Side-chain replacements in an antibody Fv against TsuB

The target is the putative sulfur carrier protein TsuB: MVIKKLDVVTQVCPFPLIEAKAALAEMVSGDELVIEFDCTQATEAIPQWAAEEGHAITDYQQIGDAAWSITVQKA

The starting Fv, with each chain numbered sequentially, is: VH: QITLKESGPTLVKPTQTLTLTCTFSGFSMSDPSVVVSWIRQPPGKALEWLASISSKDFKLYNPSLKSRLTVTKDTSKNQVVLTMTNMDPVDTATYYCARQLQQYFAYWGQGTLVTVSS VL: DIQMTQSPSSLSTSVGDRVTITCRASQDVYIYLAWYQQKPGKAPKLLIYDASNLLSGVASRFSGSGSGTDFTFTISSLQPEDVATYFCQQGWSESGTFGQGTKLEIK

Co-folded model of the target and the binder:
Amino acid sequence: MVIKKLDVVTQVCPFPLIEAKAALAEMVSGDELVIEFDCTQATEAIPQWAAEEGHAITDYQQIGDAAWSITVQKA
Amino acid sequence: QITLKESGPTLVKPTQTLTLTCTFSGFSMSDPSVVVSWIRQPPGKALEWLASISSKDFKLYNPSLKSRLTVTKDTSKNQVVLTMTNMDPVDTATYYCARQLQQYFAYWGQGTLVTVSS
Amino acid sequence: DIQMTQSPSSLSTSVGDRVTITCRASQDVYIYLAWYQQKPGKAPKLLIYDASNLLSGVASRFSGSGSGTDFTFTISSLQPEDVATYFCQQGWSESGTFGQGTKLEIK
């Protein structure tokens, strides 16, 4: 199991999700992607994408006034 | 002060390729938060988003037009370039470039009318 | 594609009147909706983002509300300079779809 961090704080919507999709596509089943972002739309779009693709969310926390961290485990 | 300006041909014949350049100032594509987009508006009709490019070279295209569109950037020149192949009279529109605020278009160029006719 | 339908398509009213324009999305877009003003011969101007947030420098007579699929744009007291076409735009999907516009005129 590999854990990769993707720091997309400062990226405007919808690019945090786009970068997350690109990063996870290079990973294998069971690997974890930690996504840090400050785009409010992604707080809803990343979980919806993970659910649609069958990926698990293993951590979800707010890391600042308008910043979040979501960990997605590839199915 | 953020400004954007579209440049390129104003008349294109059917089947030709359109190339438009967005030149901007007041921000740089070296800024990781920057996304520049292309939107068009046929006369009297709704706006239609065409393409977007991020400072990291991530690109999005309107799915209905994706096979005809290419967007690129030149960070050193503060330029973004749109190419649209196989132009048709229905593509007659004002073409805008814009900078995003999140997923919305906060700063717009003045637009350039491109007419596609014989 | 998420379709955005505005109502009415045109509106003629008097200076000082309250103006209401609605926008309906074909699916849930949560709060991710913007309103634009476009005057003849000009580029669109972003007024409101995330349904209700007024962009800095935009007059306080403009407001927005709604979530999900139904959104409302309001001008509390119409001014002569508000003659324009107004558009909504959903910011939920990658495609970012615009409404067809509402043309606002003064009687």

All structures and binding changes described here are computational predictions, not experimental observations.

Trial 1. With the starting Fv as the reference, what does VH Q103S in CDR-H3 do?

Result: Computed binding stays about level, and the reference is unchanged. The glutamine rests against target C13, whereas serine hydrogen-bonds to target Q41. The backbone of VL G91 also gains a hydrogen bond to target Q41, while VH Q102 loses its bond to the backbone of target C13. These gains and losses may roughly cancel.

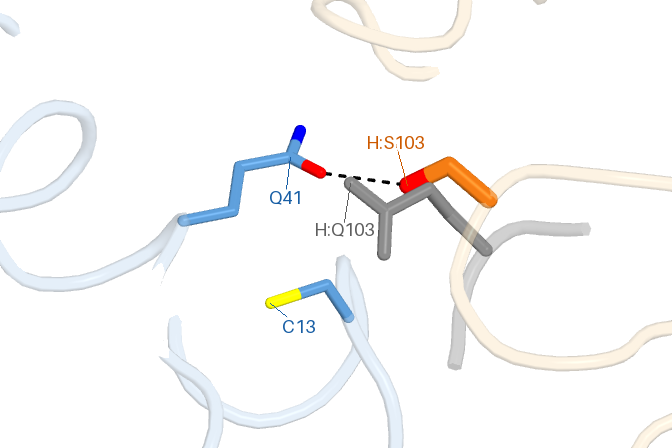
VH Q103S is shown near target C13 and Q41, with the old side chain gray, the new one orange and target residues blue. Dashes in these pictures mark polar contacts in a single prediction; the text counts only contacts that most of the models share.

Trial 2. How does the Fv fare with VH L60Y in CDR-H2 and VH Q102M in CDR-H3?

Result: It is a far poorer predicted binder, and the pair is dropped. In the reference, VH L60 lies against target F15 and I18, and VH Q102 hydrogen-bonds to the backbone of target C13. Tyrosine may crowd the hydrophobic patch, and methionine lacks glutamine's amide, but the variant cannot be placed reliably and neither replacement can be singled out.

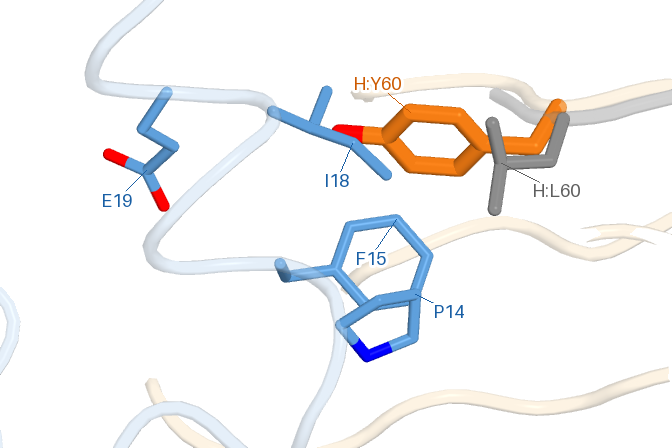
VH L60Y is overlaid on the reference pose beside target P14, F15, I18 and E19.

Trial 3. What follows from VL G91T and VL E94Y, both in CDR-L3?

Result: Computed binding goes down, so the reference stands. VL G91 only grazes target Q41, while VL E94 touches target I18 and forms a salt bridge with target K21. Tyrosine removes that negative charge, and threonine adds bulk where there was no side chain. Either could matter, though the variant's binding geometry is uncertain.

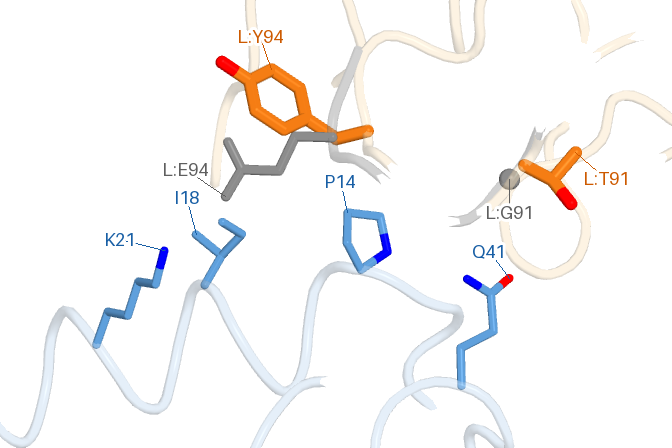
VL E94Y and G91T appear with target P14, I18, K21 and Q41.

Trial 4. What is the effect of VL Y30V in CDR-L1?

Result: Predicted binding hardly moves, and tyrosine stays. Its ring lies against target E44, which the shorter valine scarcely reaches. Elsewhere, VH Q103 gains a backbone-to-backbone hydrogen bond with target C13, and VL W92 meets target Q48. Either the ring contributes little or these new contacts make up for it.

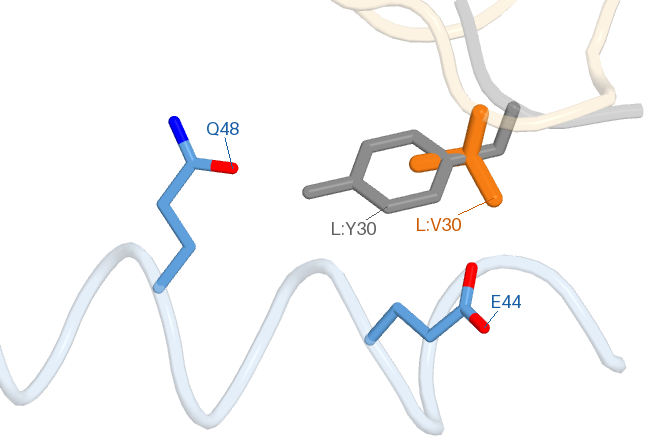
VL Y30V is drawn beside target E44 and Q48.

Trial 5. What happens when VH V35M in CDR-H1 accompanies VH F58K in CDR-H2?

Result: The pair is predicted to impair binding severely and is not kept. VH V35 contacts target V12 and F15, and VH F58 covers target F15, I18 and E19. A longer methionine or a charged lysine could disturb this largely hydrophobic surface, but there is no dependable model of the new contacts to check this against.

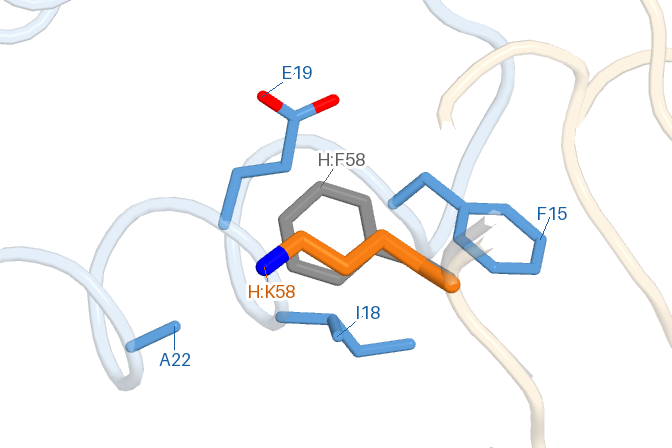
VH F58K is superimposed on the reference pose near target F15, I18, E19 and A22.

Trial 6. How do VH P32N in CDR-H1 and VL Y32R in CDR-L1 affect the design?

Result: Computed binding goes down sharply, and both are discarded. The backbone of VH P32 hydrogen-bonds to target Q11. VL Y32 sits against target Q41 and E44 and hydrogen-bonds to the latter. Arginine could in principle pair with that glutamate, but it gives up the aromatic ring, while asparagine removes proline's backbone restraint. With the variant's pose unsettled, the cause remains open.

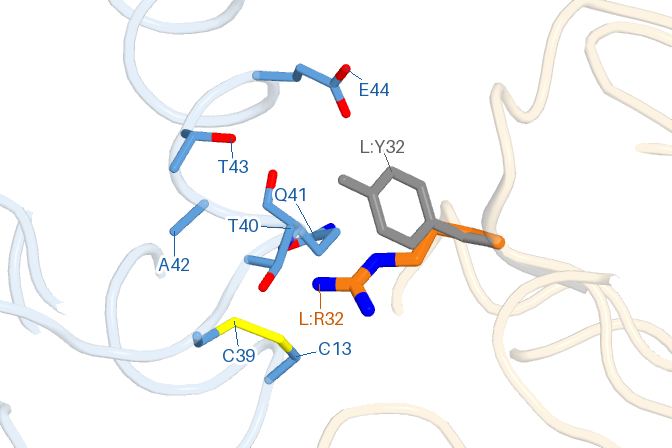
VL Y32R is overlaid on the reference pose with target C13 and C39 through E44.

Trial 7. What does VH S52I in CDR-H2 do?

Result: This variant is a poorer predicted binder, so serine remains. The serine lies at the very edge of contact with target F15. Although isoleucine is chemically suited to a phenyl ring, its branched side chain may not fit here. The altered complex is too uncertain to confirm this.

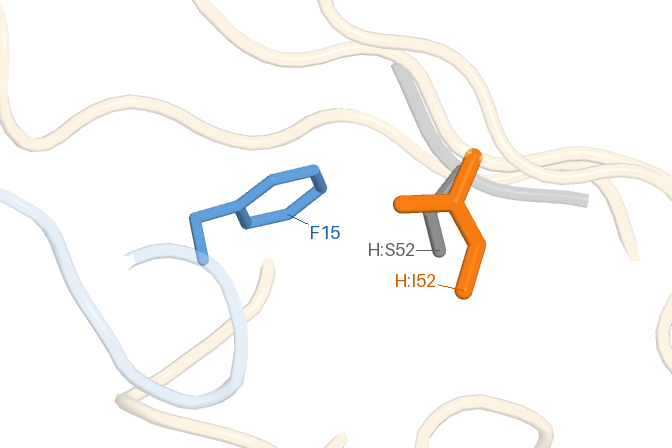
VH S52I is shown next to target F15.

Trial 8. How does VL Y30R compare with the reference?

Result: Computed binding goes up, and this variant becomes the reference. Like tyrosine, arginine lies along target E44, but it adds a salt bridge to that residue and a hydrogen bond to target Q48. Since valine makes little difference here, the gain probably comes from these polar interactions rather than from removing the ring.

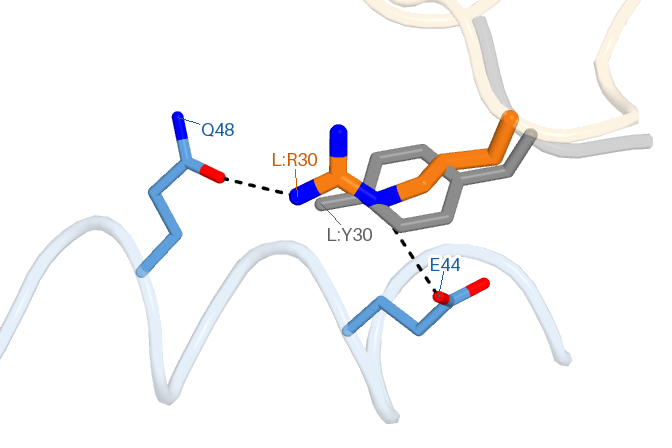
VL Y30R appears alongside target E44 and Q48.

Trial 9. What comes of VH V35A?

Result: The replacement is predicted to improve binding greatly and joins VL R30 in the reference. Valine touches target V12 and F15, whereas alanine keeps only the contact with F15, so these contacts alone do not explain the gain. A smaller side chain may let the surrounding loops settle closer to the target, which would also fit the poor showing of the pair containing VH V35M.

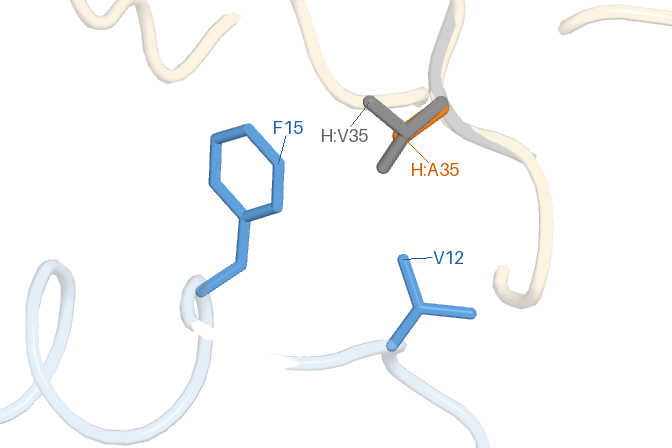
VH V35A is drawn with target V12 and F15.

Trial 10. What happens with VL R30K together with VL W92L in CDR-L3?

Result: Computed binding goes down steeply, and neither is retained. Lysine still touches target E44 but lacks arginine's salt bridge and its hydrogen bond to target Q48. Leucine preserves the backbone hydrogen bond to target Q41 but gives up tryptophan's broad packing over target Q41, E44 and A45. VL Y32 also loses its hydrogen bond to target E44, while VH Q103 gains contact with target Q41. Either replacement, or both, could account for the decline.

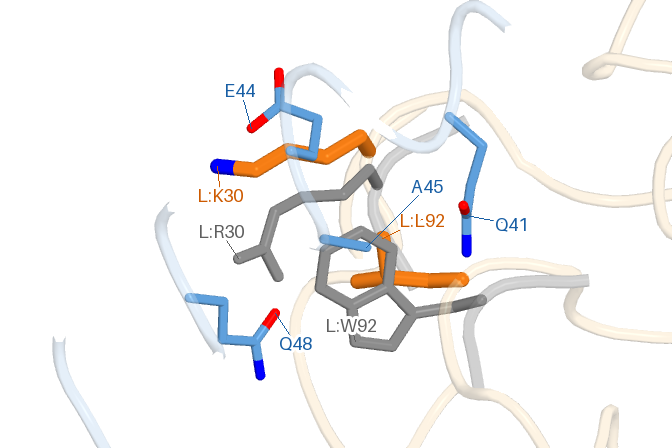
VL W92L and R30K are shown with target Q41, E44, A45 and Q48.

Trial 11. How does the design respond to VH S33G in CDR-H1 plus VL Y32Q?

Result: It becomes a much poorer predicted binder, so the reference holds. Glycine loses most of serine's contact with target T10. In the reference, VL Y32 now spans target T40, Q41 and E44, hydrogen-bonding to E44 and to the backbone of T40. Glutamine retains only the contact with target Q41. A new hydrogen bond from the VL G91 backbone to target Q41 apparently cannot offset the combined losses.

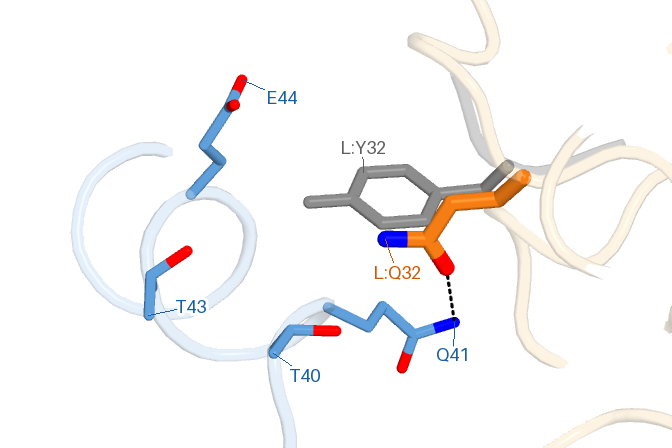
VL Y32Q appears near target T40, Q41, T43 and E44.

Trial 12. What is the effect of VH Q102I?

Result: It is predicted to impair binding heavily, and glutamine stays. Both side chains merely brush target V12 and C13, so direct contacts explain little. However, VL Y32 loses its packing and hydrogen bond with target T40, suggesting that a branched residue in CDR-H3 may shift the neighboring part of the interface.

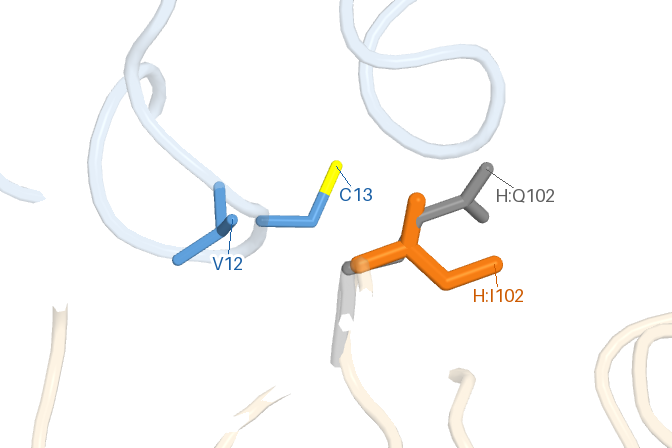
VH Q102I is drawn beside target V12 and C13.

Trial 13. How does VH S52R fare?

Result: Computed binding goes down by a wide margin, and the replacement is dropped. Serine touches target F15 in the current reference, as does arginine in the variant, and VH Q102 gains contact with target C13. These contacts do not account for the decline. Taken with VH S52I, it suggests a tight space that suits a small residue.

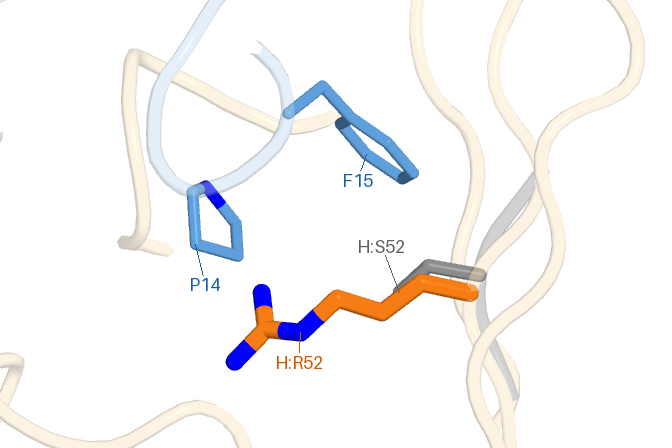
VH S52R is shown near target P14 and F15.

Trial 14. What does VL Y32S do on its own?

Result: The variant is a far poorer predicted binder and is set aside. Serine hydrogen-bonds to target Q41, as does the VL G91 backbone. Gone are tyrosine's packing across target T40, Q41 and E44 and its hydrogen bonds to T40 and E44. A hydroxyl alone seems insufficient: the ring probably supplies both surface and reach.

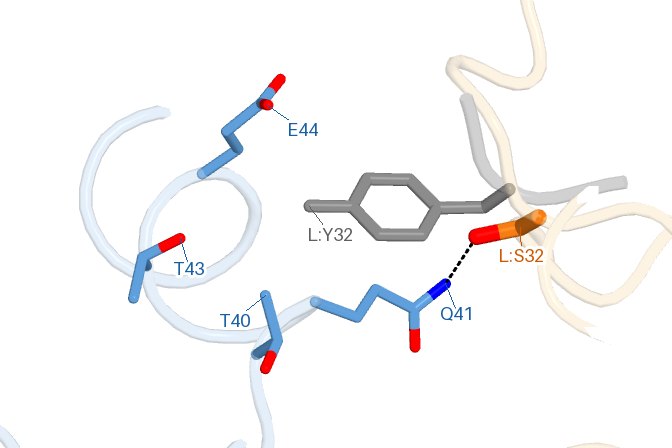
VL Y32S appears with target T40, Q41, T43 and E44.

Trial 15. What follows when VH P32N is paired with VH S54I in CDR-H2?

Result: Together they are predicted to impair binding greatly, leaving the reference as it is. At VH position 32, both proline and asparagine now only skim target T10 and Q11. At VH position 54, both serine and isoleucine meet target F15. The losses lie nearby: VH A35 leaves target F15, and VH K56 no longer packs against target Q11 and E19, although VH Q102 gains contact with target C13. Isoleucine may wedge the surfaces apart, but its effect is not isolated.

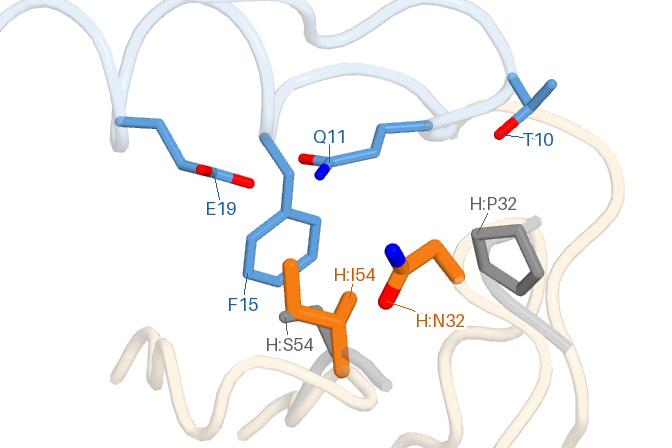
VH S54I and P32N are drawn with target T10, Q11, F15 and E19.

Trial 16. How does VH K56Q in CDR-H2 compare with the reference?

Result: Computed binding is essentially unchanged, and lysine is retained. Glutamine keeps the contact with target Q11 but loses the packing and salt bridge with target E19. That bridge seems to add little, perhaps because the attraction barely repays the cost of drawing the charges out of water.

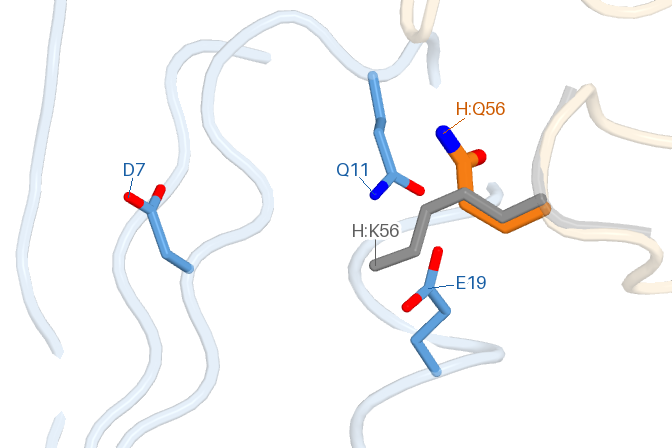
VH K56Q is shown beside target D7, Q11 and E19.

Trial 17. What comes of combining VL Y32L and VL E94W?

Result: Computed binding goes down a long way, and neither is adopted. Leucine touches target Q41 but forfeits tyrosine's interactions with target T40 and E44. Tryptophan keeps glutamate's contact with target P14 and adds target C13, while losing target I18 and the salt bridge to target K21. VL R30 also loses its hydrogen bond to target Q48, as the VL G91 backbone bonds to target Q41. The added hydrophobic character appears a poor trade for the polar interactions.

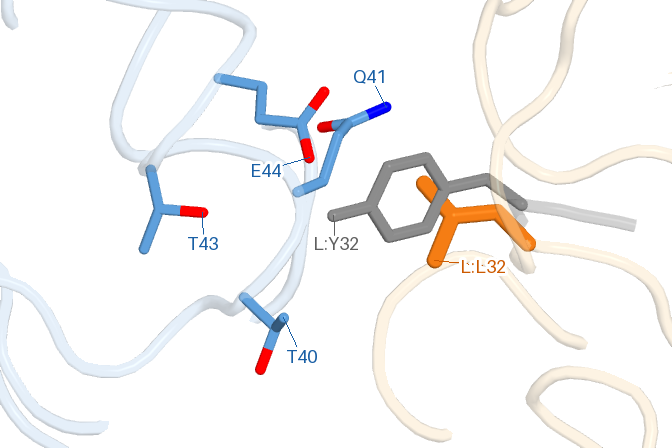
VL Y32L appears next to target T40, Q41, T43 and E44.

Trial 18. What happens with VH S54N and, in CDR-L3, VL G96P?

Result: The variant is a better predicted binder and becomes the reference. Asparagine keeps serine's contact with target F15, and its amide adds hydrogen bonds to target Q11 and E19, while VH K56 loses contact with target Q11. Neither glycine nor proline at VL position 96 consistently touches the target. The new hydrogen bonds are a plausible cause, but proline could also stiffen its loop, so the gain belongs to the pair.

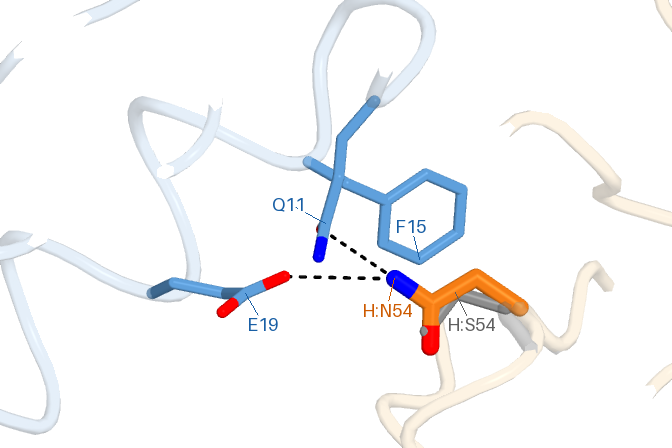
VH S54N is drawn near target Q11, F15 and E19.

The best design overall carries VH V35A, VH S54N, VL Y30R and VL G96P. It is a far better predicted binder than the starting Fv, and its interface is modelled with confidence.

Its sequence is: VH: QITLKESGPTLVKPTQTLTLTCTFSGFSMSDPSVAVSWIRQPPGKALEWLASINSKDFKLYNPSLKSRLTVTKDTSKNQVVLTMTNMDPVDTATYYCARQLQQYFAYWGQGTLVTVSS VL: DIQMTQSPSSLSTSVGDRVTITCRASQDVRIYLAWYQQKPGKAPKLLIYDASNLLSGVASRFSGSGSGTDFTFTISSLQPEDVATYFCQQGWSESPTFGQGTKLEIK

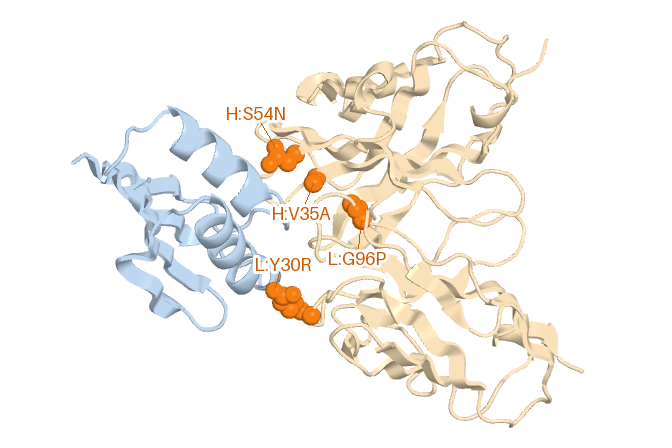
The whole final complex shows the target in pale blue and the Fv in pale orange, with side chains that differ from the start as orange spheres.

Along the target's T40 to Q48 helix, the predictions favor aromatic packing combined with far-reaching polar groups. VL Y32 has the clearest support, since every variant that replaces it is a far poorer predicted binder. Arginine at VL position 30 suits target E44 and Q48. VL W92 across this helix and the acidic VL E94 opposite target K21 also look worth keeping, though both are changed only in pairs.

Around target F15, the predictions favor small side chains at VH A35 and S52, with the hydrophobic VH F58 and L60 alongside. VH N54, tested together with VL P96, offers an amide to target Q11 and E19. In CDR-H3, VH Q100 and Q102 hydrogen-bond to the backbone of target C13, while the neighboring VH Q103 tolerates serine, just as VH K56 tolerates glutamine. The changes to avoid, by these predictions, are added bulk at VH positions 35 and 52, a hydrophobic residue in place of VH Q102, and loss of the tyrosine at VL position 32.